Engineer: The target is a nuclear transport factor 2 family protein from Cyanobacteriota.

Target sequence: METREIAVIERLQQAQNAQNLEALLACFAPNFQGNHPLHPERELEGIEGARKNWSGIFHAIPNFHSELLRSAVEGDTAWAEWYWFGTHRDGSQFGMRGVTILGIQADQIEWARLYMEPVSASSE

Starting nanobody, numbered sequentially: QVQLVESGGGLVQAGGSLRLSCAASGFTVKDYTMYWYRQAPGKEREWVAAIIGVMAVTEYADSVKGRFTISRDNAKNTVYLQMNSLKPEDTAVYYCYVYDGEDYWGQGTQVTVSA

In silico complex, binder last:
Amino acid sequence: METREIAVIERLQQAQNAQNLEALLACFAPNFQGNHPLHPERELEGIEGARKNWSGIFHAIPNFHSELLRSAVEGDTAWAEWYWFGTHRDGSQFGMRGVTILGIQADQIEWARLYMEPVSASSE
Amino acid sequence: QVQLVESGGGLVQAGGSLRLSCAASGFTVKDYTMYWYRQAPGKEREWVAAIIGVMAVTEYADSVKGRFTISRDNAKNTVYLQMNSLKPEDTAVYYCYVYDGEDYWGQGTQVTVSA
């Protein structure tokens, strides 16, 4: 019961690892807003913003993999540390590391602040 | 309706530079993964560069890495390909591409690099 926020994070991870766009979008609330505080121009607005972003990512990186390194929950807020990696369709290695901060209501992500940055991919 | 229009191609001497533009309409480039491809006469279309997702991660084919730079200007809804240190083997029609459940290609812009 106290792990319902963790369950949302795990469903998101499962959808990422399955490249299942509809399951991924189901993790987000209808009024979802995503921000990148260090890069304000990278705002995700609504489910359609998320759809456009993740559709492109899964197409570019067909073996996209999401590793949940750590998480913490306080109230309705979850902190998740990620390692995202895979191989671009055209052969180069993809890697990102960072933290997402998620506001969760009714088992859905209502807002997100993303601190995810590219890393030199080691393919592990 | 998604539409991509490339411009900025032309004739340039080896060692020169060109900047290609891909003006987009019917969608906002900031949310999408955008690509440049090229096709020389009688050859398969080949990937050149990508700018991936809202995070704007850039990737390049080995043959252009260090010479070409993909970028976007969200205010102008435009993706660019800055091509420096051009070589005759860079001669091709350059295409802008986006995937949004379907494949969308521009009409292409010709780049010719003379020795």
């Amino acid at each position: 019961m106290e792990t319902r926020e963790i369950a949302v994070i795990e469903r998101l991870q499962q959808a990422q690892n399955a490249q299942n766009l509809e399951a991924l979008l189901a993790c987000f609330a209808p009024n979802f807003q995503g921000n990148h505080p260090l890069h304000p121009e990278r705002e995700l607005e609504g489910i359609e913003g998320a759809r456009k972003n993740w559709s492109g990512i899964f197409h570019a990186i067909p073996n996209f993999h999401s590793e949940l390194l750590r998480s913490a929950v306080e109230g309705d807020t979850a902190w998740a540390e990620w390692y995202w990696f895979g191989t671009h369709r055209d052969g180069s290695q993809f890697g990102m590391r960072g933290v997402t901060i998620l506001g969760i209501q009714a088992d859905q992500i209502e807002w997100a602040r993303l601190y995810m940055e590219p890393v030199s991919a080691s393919s592990e | 309706q998604v539409q991509l229009v490339e411009s900025g191609g032309g004739l340039v001497q080896a060692g020169g530079s060109l900047r290609l533009s891909c003006a987009a309409s019917g969608f906002t480039v900031k949310d999408y993964t955008m690509y440049w491809y090229r096709q020389a006469p009688g050859k398969e279309r080949e990937w050149v560069a990508a700018i991936i997702g809202v995070m704007a991660v850039t990737e390049y084919a080995d043959s252009v890495k260090g010479r070409f730079t993909i970028s976007r200007d969200n205010a102008k809804n435009t993706v660019y390909l800055q091509m420096n240190s051009l070589k005759p083997e860079d001669t091709a029609v350059y295409y802008c591409y986006v995937y949004d459940g379907e494949d969308y290609w521009g009409q292409g812009t010709q780049v010719t690099v003379s020795a």

Analyst: Every structure and outcome here is a computed prediction, not a measurement.

Engineer: Is predicted binding up, down or flat after Tyr99→Ile in the binder's CDR3?

Analyst: Far down. Tyr99 lies against the target's His59, and with isoleucine no reliable bound arrangement emerges. A side chain that branches near the backbone may be a poor replacement for the ring.

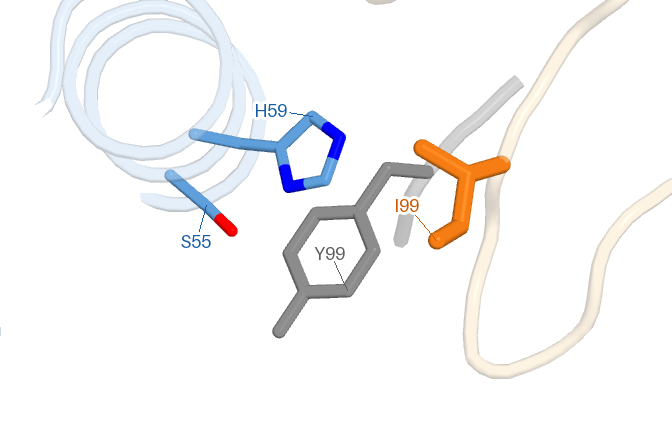
Tyr99→Ile near Ser55 and His59, with the old side chain gray, the new one orange and target residues blue. Here and below, any dashes link polar atoms that lie close in one sampled model; the description keeps to bonds found in a majority of the models.

Engineer: Tighter or looser predicted binding after Asp31→Phe in CDR1?

Analyst: Tighter, so this becomes the parent. Aspartate rests against the target's Lys52, whereas phenylalanine covers Leu44 and Gly49, keeping the backbone hydrogen bond to Asn53. The binder's Asp100 also gains a salt bridge to Lys52. Both the nonpolar contact and the new charge pair could contribute.

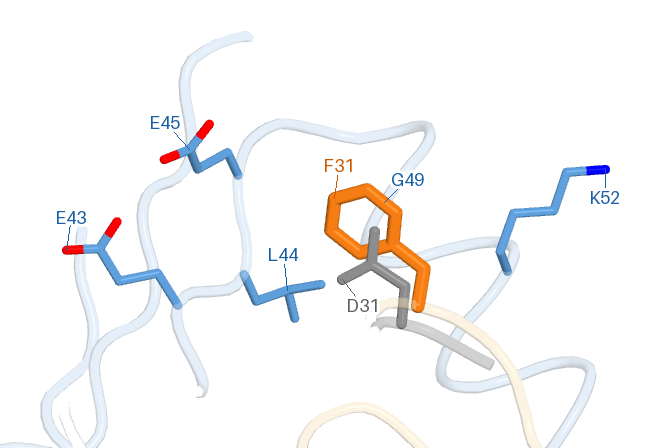
Asp31→Phe with target Glu43, Leu44, Glu45, Gly49 and Lys52.

Engineer: Is Glu59→Ile in CDR2 enhancing, neutral or detrimental for modelled affinity?

Analyst: Enhancing, and it is carried forward. In the parent, glutamate only grazes the target's Ser92, Gln93 and Phe94. Isoleucine sits against His88, and the binder's Tyr60 gains a backbone hydrogen bond to Ser92. Nonpolar packing seems more useful here than an unpaired charge.

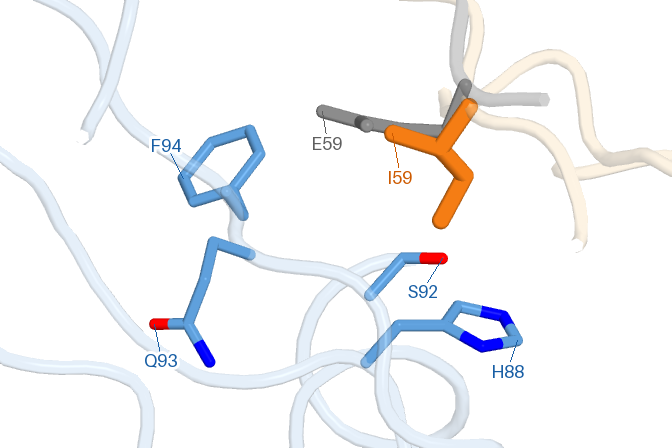
Glu59→Ile with target His88, Ser92, Gln93 and Phe94.

Engineer: What would you anticipate for binding with Tyr32→Phe in CDR1?

Analyst: Essentially no predicted change, so the parent stays. Either ring leans on the target's Lys52, suggesting that the hydroxyl adds little.

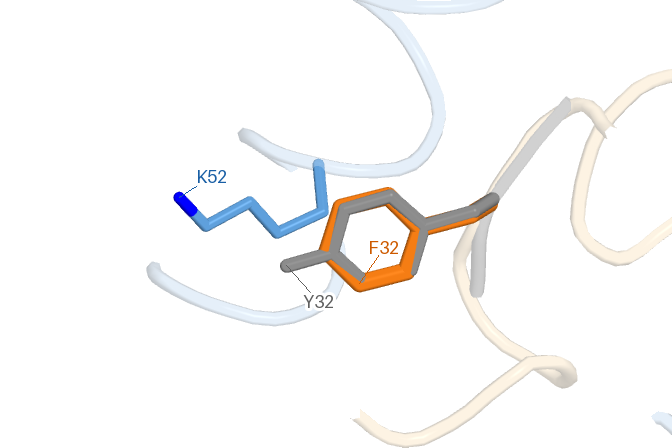
Tyr32→Phe beside target Lys52.

Engineer: Does Thr33→Glu in CDR1 make the binder less effective?

Analyst: Yes, far less in the prediction. Threonine sits against the target's Gly56. Glutamate keeps that contact and adds a hydrogen bond to His59 and a salt bridge to Arg89. However, the binder's Phe31 loses Leu44 and its bond to Asn53, and Tyr32 loses Lys52. The longer side chain probably pushes the loop out of place.

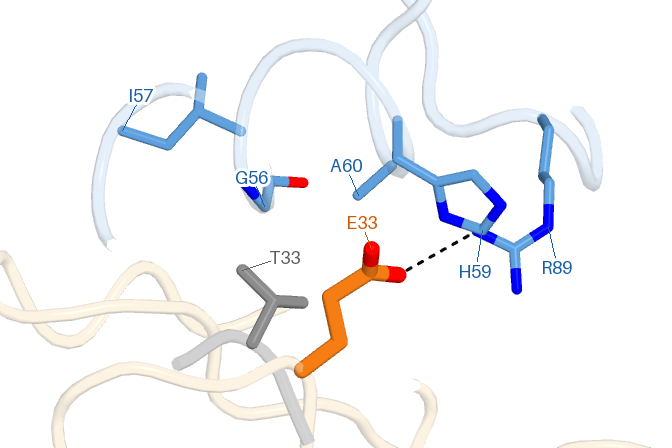
Thr33→Glu with target Gly56, Ile57, His59, Ala60 and Arg89.

Engineer: Which way does computed binding go after Tyr99→Ser?

Analyst: Sharply down. Serine makes no lasting contact with the target, apparently being too small to replace the ring on His59. The binder also loses its Phe31 bond to Asn53, Thr33 contact with Gly56 and Asp100 bridge to Lys52.

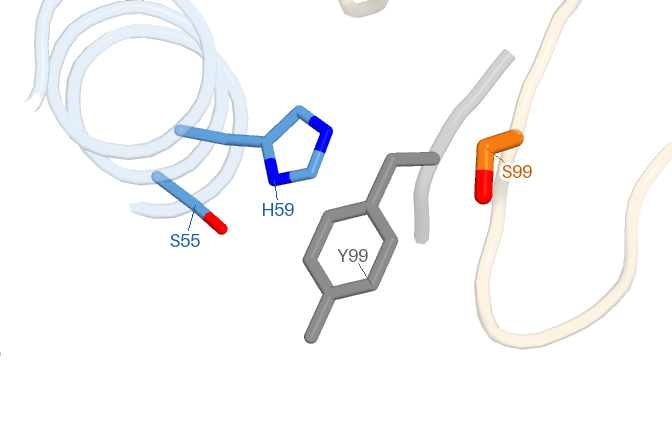
Tyr99→Ser near target Ser55 and His59.

Engineer: Is binding expected to be tighter or looser after Phe31→Thr?

Analyst: Neither, really, and phenylalanine stays. Threonine gives up the target's Gly49 but keeps Leu44 and the backbone bond to Asn53. An aromatic ring appears unnecessary here.

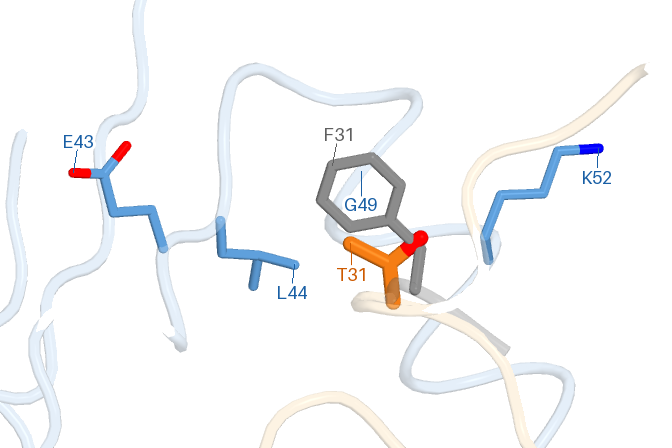
Phe31→Thr with target Glu43, Leu44, Gly49 and Lys52.

Engineer: How would you classify the effect of Thr33→Tyr on predicted affinity?

Analyst: Strongly detrimental. Where threonine fits against the target's Gly56, tyrosine yields no credible complex. Glycine lets a partner approach the helix closely, which probably leaves no room for a ring.

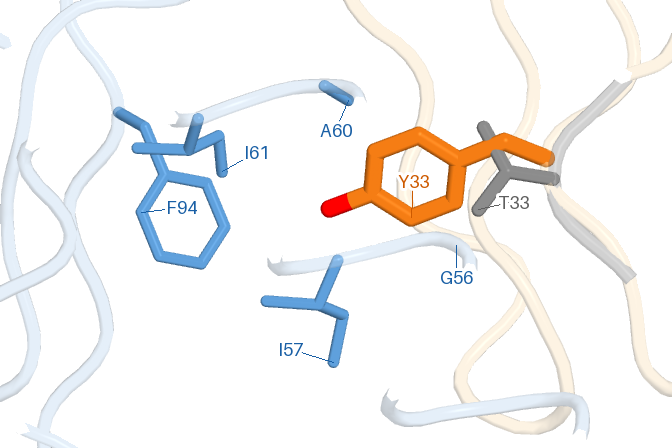
Thr33→Tyr with target Gly56, Ile57, Ala60, Ile61 and Phe94.

Engineer: What would you expect from Phe31→Asp, restoring the starting residue?

Analyst: A decline in predicted binding. Aspartate keeps the backbone bond but leaves the target's Leu44 and Gly49 for Lys52, and the binder's Asp100 loses its salt bridge. The two aspartates may compete for that lysine.

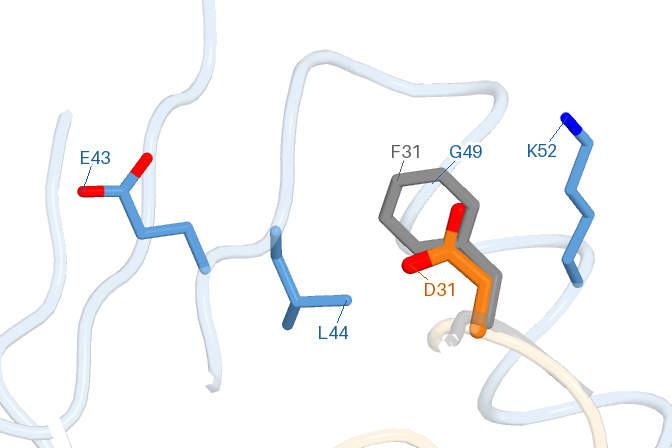
Phe31→Asp with target Glu43, Leu44, Gly49 and Lys52.

Engineer: Does Tyr99→Thr leave the binder less effective?

Analyst: Yes, predicted binding is much weaker. Threonine still touches the target's His59, but the binder's Asp100 loses its bridge to Lys52. Merely touching the histidine seems insufficient, and a short side chain may support the loop poorly.

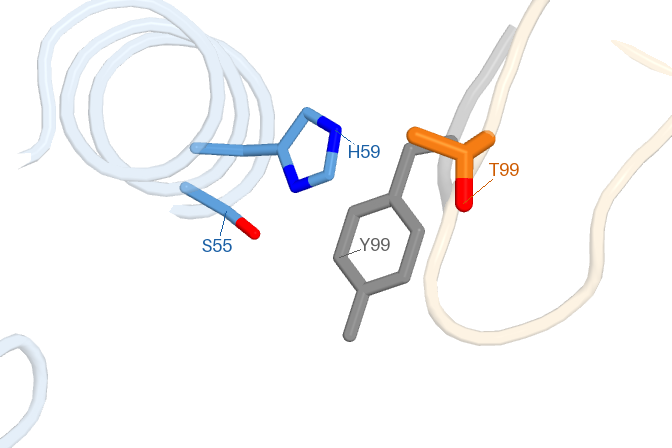
Tyr99→Thr near target Ser55 and His59.

Engineer: Up, down or flat for modelled binding after Thr33→Ile?

Analyst: Far down, with no dependable placement on the target. Isoleucine branches like threonine but is larger and lacks the hydroxyl. All three replacements add bulk, which suggests that space beside the target's Gly56 is tight.

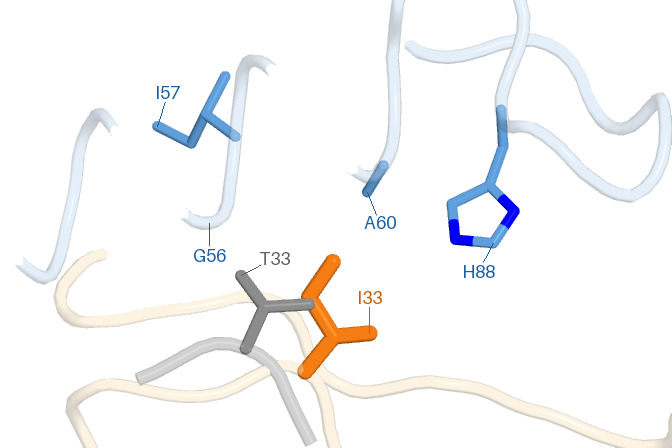
Thr33→Ile with target Gly56, Ile57, Ala60 and His88.

Engineer: Does Tyr35→Glu, at the end of CDR1, tighten or loosen predicted binding?

Analyst: It tightens it, making this design the parent. Tyrosine rests on the target's His88, while glutamate hydrogen-bonds to it and forms a salt bridge with Arg89. The binder's framework Trp47 also gains a hydrogen bond to His88. Unlike glutamate at position 33, this one seems to reach the arginine without displacing its CDR1 neighbors.

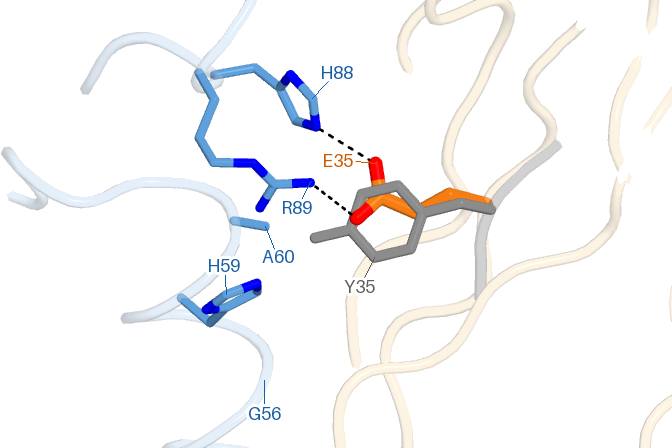
Tyr35→Glu with target Gly56, His59, Ala60, His88 and Arg89.

Engineer: Is Met55→Ile in CDR2 enhancing, neutral or detrimental for computed affinity?

Analyst: Neutral, so methionine stays. It contacts the target's Trp84 and Met96, while isoleucine contacts His36, Met96 and Met116. Both keep the backbone hydrogen bond to Arg42. This largely nonpolar site appears to accept either shape.

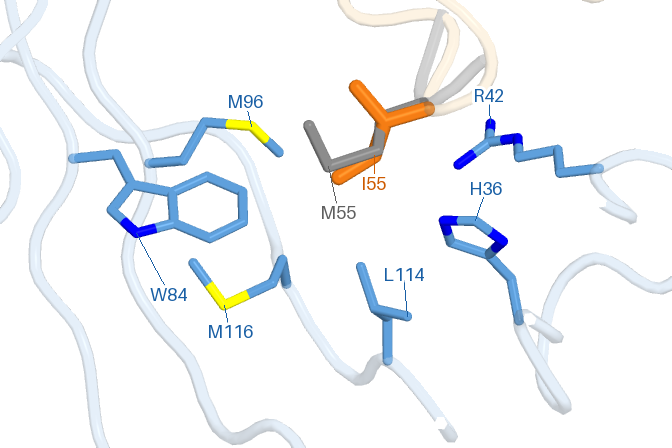
Met55→Ile with target His36, Arg42, Trp84, Met96, Leu114 and Met116.

Engineer: What do you anticipate for binding with Phe31→Trp?

Analyst: Essentially no predicted change, and it is not kept. Tryptophan retains phenylalanine's contacts, extends to the target's Glu45, Glu48 and Lys52, and hydrogen-bonds to the Glu43 backbone. But the binder's Lys30 loses its bonds to the Glu41 and Glu43 backbones, which may cancel the gain.

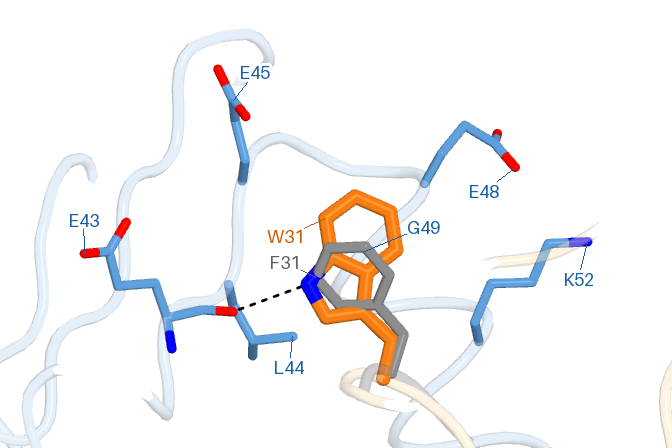
Phe31→Trp with target Glu43, Leu44, Glu45, Glu48, Gly49 and Lys52.

Engineer: Is the binder less effective with Tyr99→Leu?

Analyst: No, it is predicted to be about equally effective, and tyrosine stays. Both lie against the target's His59. Leucine, like tyrosine, branches farther from the backbone than isoleucine or threonine and reaches farther than serine, which may explain the tolerance. This parent also carries Glu35, though, so the comparison with those designs is imperfect.

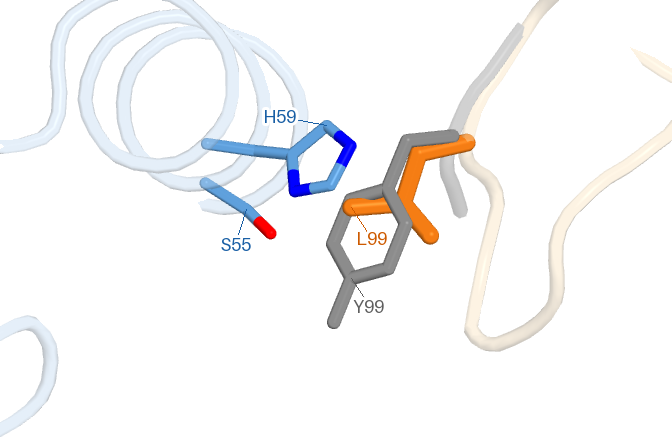
Tyr99→Leu near target Ser55 and His59.

Engineer: Is predicted binding up, down or flat after Tyr97→Val in CDR3?

Analyst: Flat, so the parent stands. Valine loses tyrosine's hydrogen bond to the target's His59 and makes no persistent target contact. The binder's Asp103 bonds to that histidine instead, perhaps compensating.

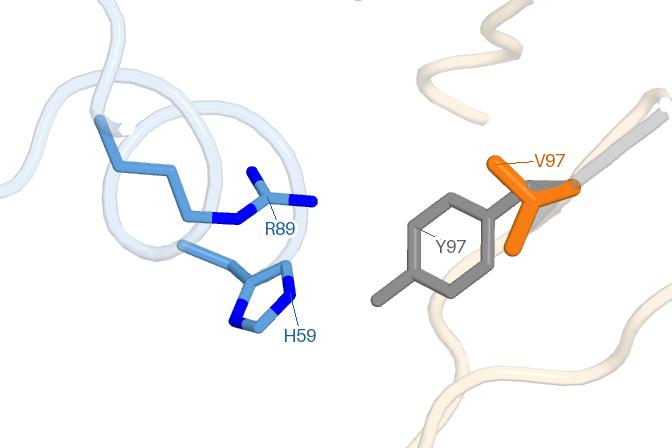
Tyr97→Val with target His59 and Arg89.

Engineer: Which design is best overall?

Analyst: The one carrying Asp31→Phe/Tyr35→Glu/Glu59→Ile. It has a confidently modelled interface and is predicted to bind far better than the start.

Its sequence: QVQLVESGGGLVQAGGSLRLSCAASGFTVKFYTMEWYRQAPGKEREWVAAIIGVMAVTIYADSVKGRFTISRDNAKNTVYLQMNSLKPEDTAVYYCYVYDGEDYWGQGTQVTVSA

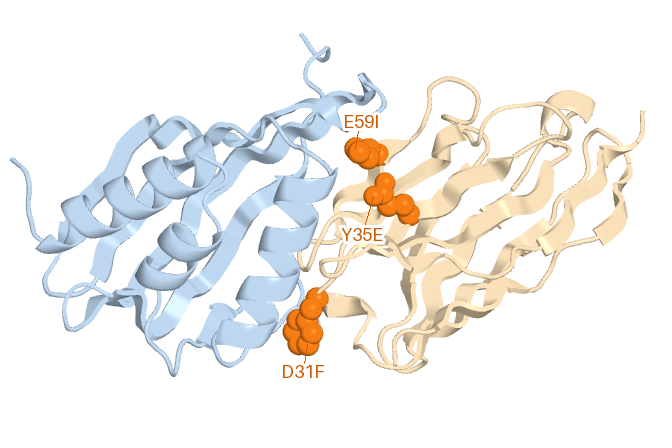
The final complex, with the target pale blue, the binder pale orange and side chains that differ from the start as orange spheres.

Engineer: What does this target want from a binder?

Analyst: The predictions favor an uncharged residue at binder position 31 that touches the target's Leu44, with Phe, Thr and Trp comparable, and Asp100 paired with the target's Lys52. Around the target's His88 and Arg89, they favor glutamate at binder position 35 and nonpolar isoleucine at 59. The binder's Ile52, Val54, Met55 and Val57 provide nonpolar contacts, though only position 55 is varied, and it accepts isoleucine too.

The most sensitive binder positions are 33, which favors compact threonine against the target's Gly56, and 99, which favors tyrosine or leucine against the target's His59. The predictions argue against aspartate at 31, extra bulk at 33, and small or beta-branched side chains at 99. They also give little reason to add contacts that cost neighboring residues theirs.